User: The target is a MoaF-related domain-containing protein from Nocardia: MKRISTLVTATAVVALNLAGCSSATAGPETTPYGGHFIAKIDNGVVFDLRFTPDGKQLTYRYLAGGHGEETVDPVIAKVGGQTYLITWFEPKTGFTVSHVENYTDHKVDLTWSYTRPDGTHALDLHTATIETAE

The starting nanobody, numbered sequentially along its chain, is: QVQLQESGGGLVQSGGSLRLSCAASRNIYDFYYMGWYRQAPGNQRELVASILLPYIIEYVDSVKGRFTISRDIAENTVYLQMNSLNPEDTAVYYCKGSYRYGGKTYDYWGKGTQVTVSS

Here is the predicted structure of the unmutated complex.
Amino acid sequence: MKRISTLVTATAVVALNLAGCSSATAGPETTPYGGHFIAKIDNGVVFDLRFTPDGKQLTYRYLAGGHGEETVDPVIAKVGGQTYLITWFEPKTGFTVSHVENYTDHKVDLTWSYTRPDGTHALDLHTATIETAE
Amino acid sequence: QVQLQESGGGLVQSGGSLRLSCAASRNIYDFYYMGWYRQAPGNQRELVASILLPYIIEYVDSVKGRFTISRDIAENTVYLQMNSLNPEDTAVYYCKGSYRYGGKTYDYWGKGTQVTVSS
Repeated sequence: MKRISTLVTATAVVALNLAGCSSATAGPETTPYGGHFIAKIDNGVVFDLRFTPDGKQLTYRYLAGGHGEETVDPVIAKVGGQTYLITWFEPKTGFTVSHVENYTDHKVDLTWSYTRPDGTHALDLHTATIETAE
Repeated sequence: QVQLQESGGGLVQSGGSLRLSCAASRNIYDFYYMGWYRQAPGNQRELVASILLPYIIEYVDSVKGRFTISRDIAENTVYLQMNSLNPEDTAVYYCKGSYRYGGKTYDYWGKGTQVTVSS
């Protein structure tokens, strides 16, 4: 605070106000834990994503560009703000998928890592939009 | 017991079109990979077009812009639309499906369908 003379002011100290933490944002923070999202990938595929409240399971279901669903066991790390790194393996497809899900900017940067049937490896980079469902 | 059955081959004049079908005995979306291959006499079987889940489509360069692979869940079938055919496309065409179970990949092949392109 200033001598607060200018700070006036009291108040706020840190609080602050003034005082920041990410919790200074109004309303509940958007997180993957218990979350339900729609992700629209830049190649036209659309997924419904549902996370369990403890984050130990993710179910992805095709809304466009494919069919069916799979439940997987993701690992989740908060990487800043409302942005999370989420990685999982898909037993059905053999893919490893990593998402950087930015709920503030409604953006996902993601990779698909996989092996083709001929044994060659591939890494694809994509982007997506992401919105809370409902 | 997984079975794949190709159909739609035949004789066509150069510049013509054919549509190949591959019907599966189980849900085609259980295959994380479906592909079309072809083999001319004396040659190795080569990839023509493929679909990997979640939805990665690849073509060999010689067919890009002329061939289209697609799937239809209601008919439980994978298609290869072949346009602007030329005599070098003459071959037996095979459907392949790959399925994962228990951490292992299992490959299944159809018996093939002959495509003959006359000049």

Where does it sit?

Reply: It lies across several target strands and their loops. The binder's CDR2 covers target Val45, Tyr62, Phe95, Trp112 and Tyr114, and its Glu58 forms a salt bridge with target Arg116. CDR1 reaches target His67, Thr93 and Pro117, while CDR3 meets the target's Pro91–Gly94 stretch. The effect of each substitution, like every structure here, is computed rather than measured.

User: What does Y29L/Y32T/Y33F/L53I do?

Reply: The modelled interaction hardly changes, so the start remains the baseline. Binder Leu29 keeps target His67 but loses Gly66, and Thr32 only grazes Thr93. Binder Phe33 and Ile53 keep their predecessors' partners.

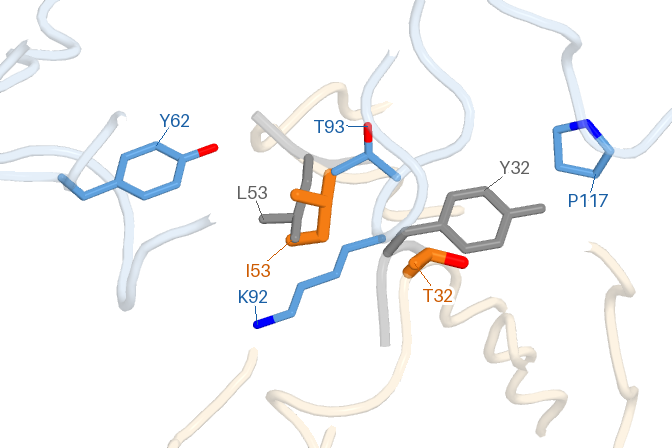
L53I and Y32T near target Lys92 and Thr93, with old side chains gray, new ones orange and target residues blue. In every panel, a dashed line is a polar contact in that particular model; a bond that most other predictions lack is treated as absent in the text.

User: And P54D, in CDR2?

Reply: The modelled interaction gets much stronger, making this the baseline. Binder Pro54 lies against target Tyr62, Phe95 and Trp112, whereas Asp54 sits by Gly66. Binder Tyr55 now contacts Tyr62 and Trp112, hydrogen-bonding to the former. Removing proline's rigid ring may let the loop settle differently.

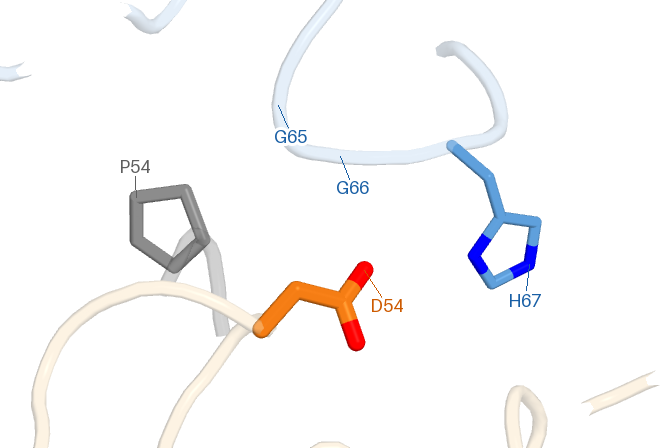
P54D near target Gly65, Gly66 and His67, with the old binder laid onto the new pose.

User: What about Y29G/L52M/L53Y/D54S?

Reply: The modelled interaction becomes much weaker, and the variant is dropped. No reliable pose emerges, so the fate of the old contacts, including binder Leu52 and Leu53 against target Phe95, is unclear.

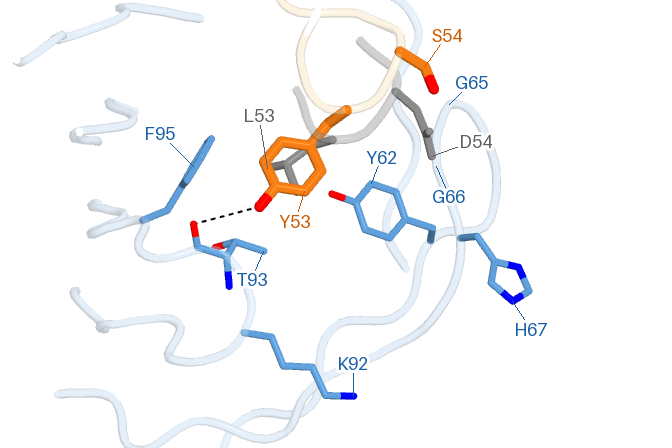
L53Y and D54S near target Tyr62, Gly66, Thr93 and Phe95.

User: How does Y32G/Y33I/D54E/K96Q fare?

Reply: It greatly weakens the modelled interaction, and the baseline stays. Two CDR1 rings disappear and the binder's acid beside target Gly66 lengthens, but the placement is too uncertain to identify a cause.

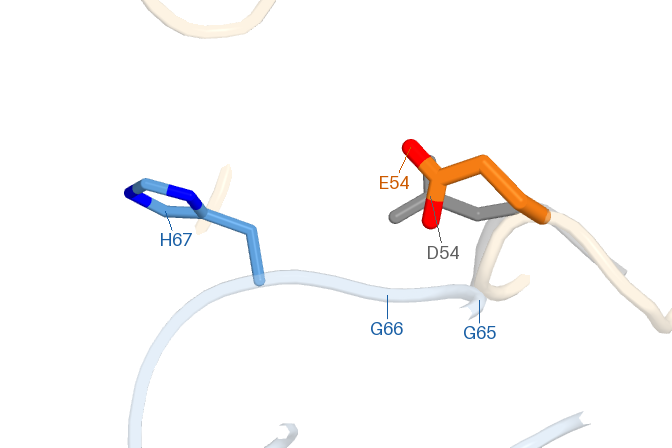
D54E beside target Gly65, Gly66 and His67.

User: What about Y33F alone?

Reply: The modelled interaction gets weaker, so Tyr33 stays. Either binder ring rests on target Pro117, and the contacts don't explain why the hydroxyl would matter. The earlier variant containing Y33F had other substitutions and a different baseline.

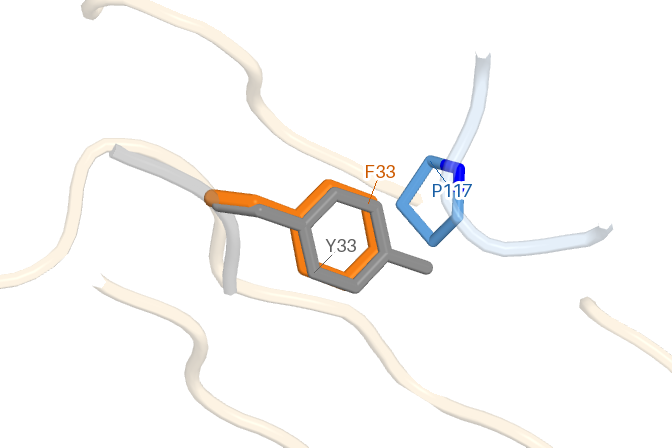
Y33F beside target Pro117.

User: And Y29R, also in CDR1?

Reply: The modelled interaction is about the same, and Tyr29 is retained. Binder Arg29 keeps tyrosine's contact with target His67 and adds hydrogen bonds to it, while binder Arg100 loses Gly94. Extra hydrogen bonds need not bring a net gain.

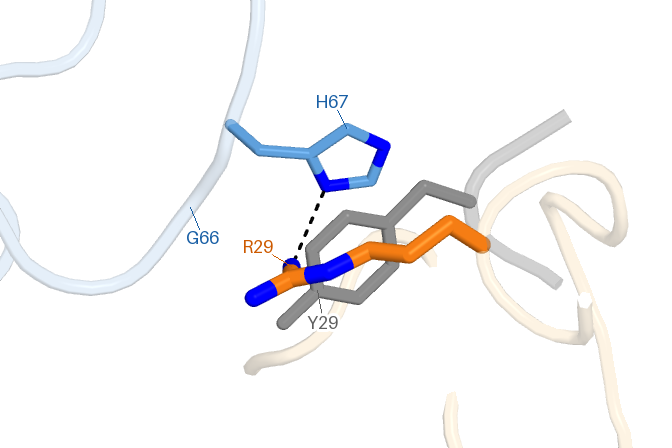
Y29R near target Gly66 and His67.

User: What happens with Y55M, in CDR2?

Reply: The modelled interaction gets far weaker, so the substitution is discarded. Binder Met55 still touches target Val45, Tyr62 and Trp112, but lacks the hydrogen bond to Tyr62. A flexible chain may also fill this aromatic patch less well than a flat ring.

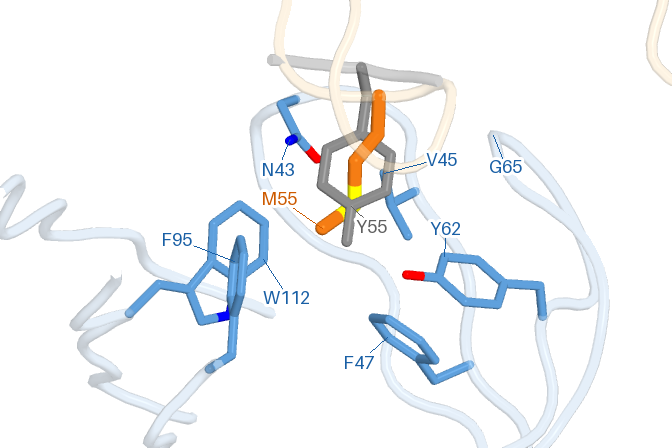
Y55M among target Val45, Tyr62 and Trp112.

User: And L52K?

Reply: A much weaker modelled interaction leaves Leu52 in place. Binder Lys52 keeps leucine's partners, target Phe95 and Tyr114, and adds a hydrogen bond to the Thr115 backbone. That probably cannot repay the cost of putting a charge against a hydrophobic surface.

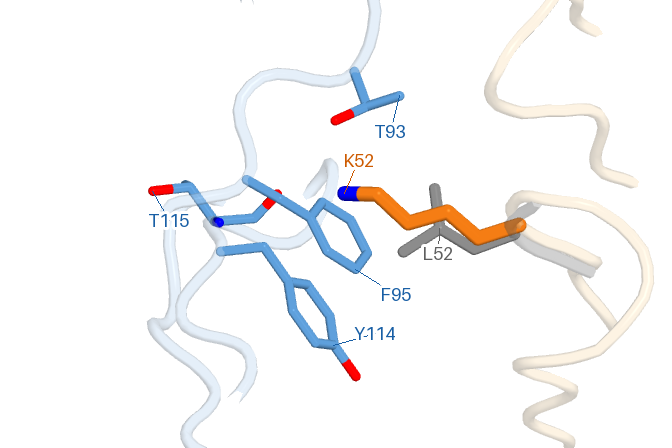
L52K near target Phe95, Tyr114 and Thr115.

User: What does Y55N do?

Reply: It makes the modelled interaction much weaker and is not kept. Binder Asn55 retains target Val45 and hydrogen-bonds to the Asn43 backbone, but loses Tyr62 and Trp112. Binder Leu53 also leaves target Thr93 and Phe95, suggesting that a small polar residue cannot hold the loop in place.

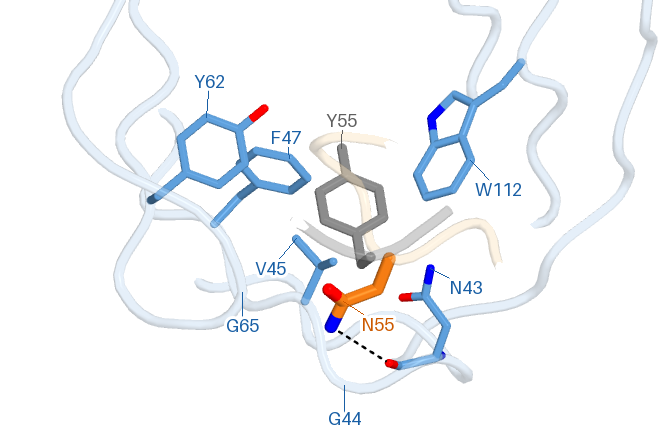
Y55N near target Asn43, Val45, Tyr62 and Trp112.

User: How about Y29F/Y33M/L52F/D54Y?

Reply: The modelled interaction weakens sharply, and the baseline holds. Binder Phe29 and Met33 keep the old partners, while Phe52 trades target Phe95 for Pro117. Binder Tyr54 adds contacts with target Tyr62 and the His67 backbone. The bulkier CDR2 may fit poorly, though no substitution is isolated.

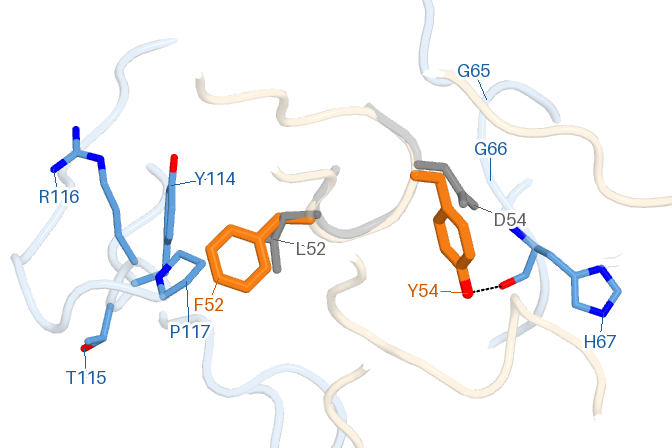
D54Y and L52F near target Gly66, His67, Tyr114 and Pro117.

User: And L52D?

Reply: The modelled interaction is far weaker, with no dependable pose, so Leu52 remains. As with lysine, a charge probably suits target Phe95 and Tyr114 less well than the binder's leucine does.

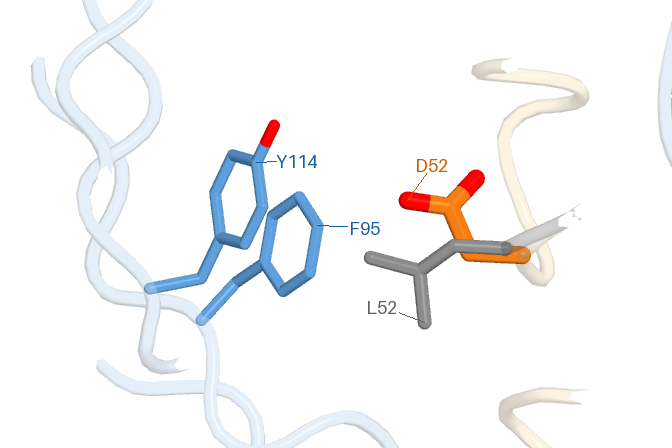
L52D near target Phe95 and Tyr114, with the variant laid onto the earlier design's pose.

User: What about Y55F?

Reply: The modelled interaction gets stronger, and this becomes the baseline. Binder Phe55 keeps target Val45, Tyr62 and Trp112 without the hydrogen bond to Tyr62. Methionine lacks that bond too, so the aromatic ring appears to be what counts, and the hydroxyl may be costly to bury.

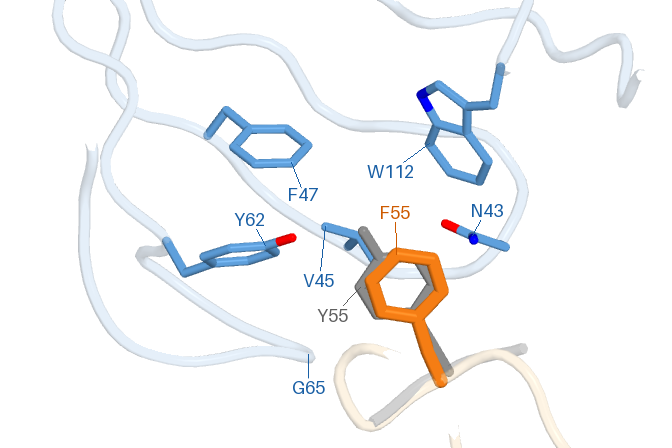
Y55F among target Val45, Tyr62 and Trp112.

User: What does M34L/S98T/R100Y/T105F do?

Reply: It strengthens the modelled interaction, and all four substitutions join the baseline. In CDR3, binder Thr98 reaches target Pro117 and Phe105 covers Thr115, Arg116 and Pro117, where neither predecessor has a lasting contact. Binder Tyr100 keeps arginine's packing on target Lys92–Gly94 but loses its hydrogen bond to the Pro91 backbone, while binder Leu34 stays off the interface. Broader CDR3 packing plausibly helps, but the credit belongs to the group.

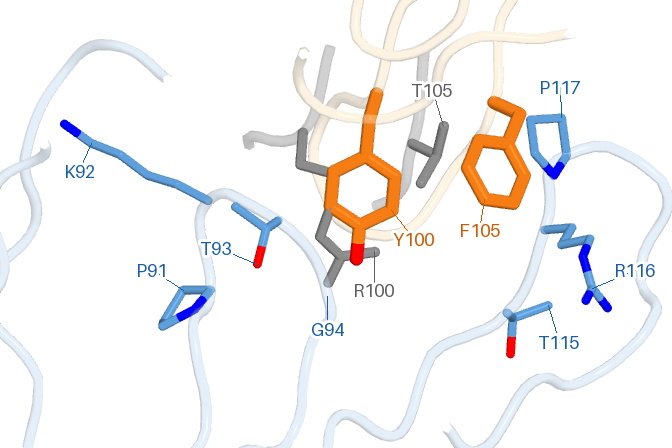
R100Y and T105F near target Pro91–Gly94 and Thr115–Pro117.

User: And Y29S/D54Q/F55Y/Y100E?

Reply: The modelled interaction becomes far weaker, so none is kept. In the baseline, binder Tyr29 and Asp54 both hydrogen-bond to target His67. This variant replaces both, along with the rings at 55 and 100, and has no trustworthy pose to examine.

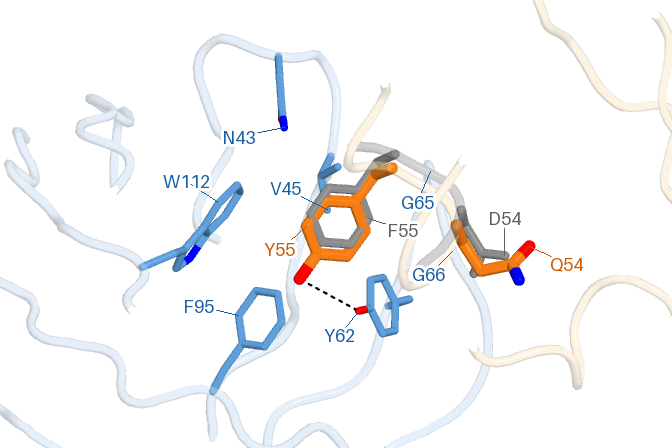
F55Y and D54Q near target Val45, Tyr62, Gly66 and Trp112.

User: How does Y32N/L53F/D54T/I56L fare?

Reply: The baseline stands, as the modelled interaction gets much weaker. Binder Asn32 and Thr54 lose the hydrogen bonds to target Thr93 and His67, respectively. Binder Phe53 gains target Tyr114, Leu56 trades Phe95 for Trp112, and Leu52 leaves Phe95 and Tyr114. The lost bonds and rearranged packing may both contribute.

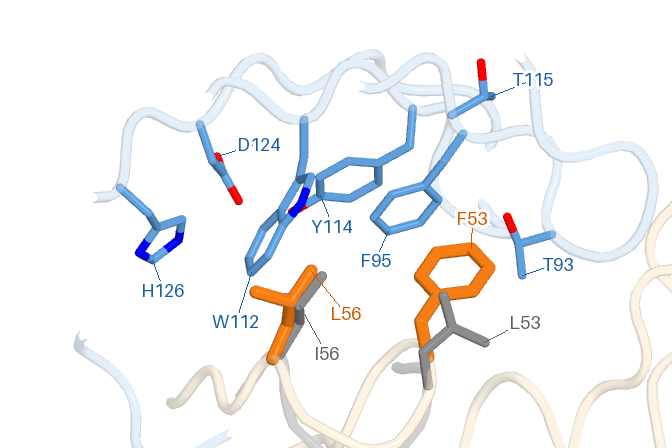
I56L and L53F near target Thr93, Phe95, Trp112 and Tyr114.

User: What about L53R/F55V/Y100F/F105T?

Reply: This greatly weakens the modelled interaction and is set aside. Binder Arg53 gains a salt bridge with target Glu90, but Val55 offers less surface to the same partners, Phe100 loses Lys92, and Thr105 gives up Thr115–Pro117. The salt bridge seemingly cannot offset the thinner packing.

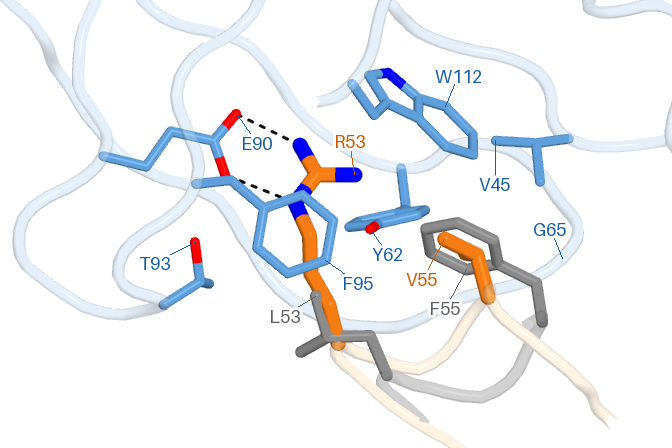
L53R and F55V near target Val45, Tyr62, Glu90 and Phe95.

User: And L53W?

Reply: The modelled interaction gets much weaker, so Leu53 stays. Binder Trp53 keeps target Thr93 and hydrogen-bonds to Tyr62, but loses Phe95. Its large ring may not fit where leucine does.

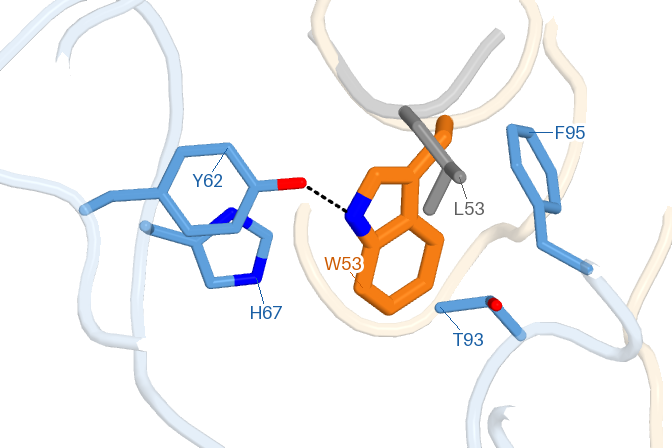
L53W near target Tyr62, Thr93 and Phe95.

User: Which design comes out best?

Reply: The one carrying M34L/P54D/Y55F/S98T/R100Y/T105F, with a confidently placed interface and a modelled interaction much stronger than the start's: QVQLQESGGGLVQSGGSLRLSCAASRNIYDFYYLGWYRQAPGNQRELVASILLDFIIEYVDSVKGRFTISRDIAENTVYLQMNSLNPEDTAVYYCKGTYYYGGKFYDYWGKGTQVTVSS

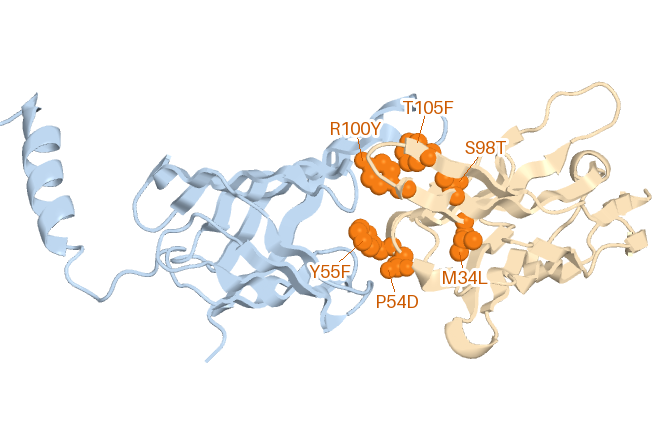
The whole final complex, with the target pale blue, the binder pale orange and side chains that differ from the start as orange spheres.

User: What does this target want from a binder?

Reply: The predictions favor a hydrophobic CDR2, with binder Leu52, Leu53 and Ile56 around target Phe95 and Tyr114, and an aromatic ring at 55, preferably phenylalanine, against Val45, Tyr62 and Trp112. At binder position 54 they favor aspartate over proline, beside target Gly66 and His67.

Around that core, the best design places binder Tyr32 and Tyr100 at target Thr93, Glu58 at Arg116, and Tyr33, Thr98 and Phe105 at Pro117, though only Tyr33 is tested alone. Binder position 29 tolerates some variety.

The predictions disfavor a charge at binder position 52, tryptophan at 53 and methionine or asparagine at 55. A new hydrogen bond or salt bridge does not appear to make up for disturbed hydrophobic packing.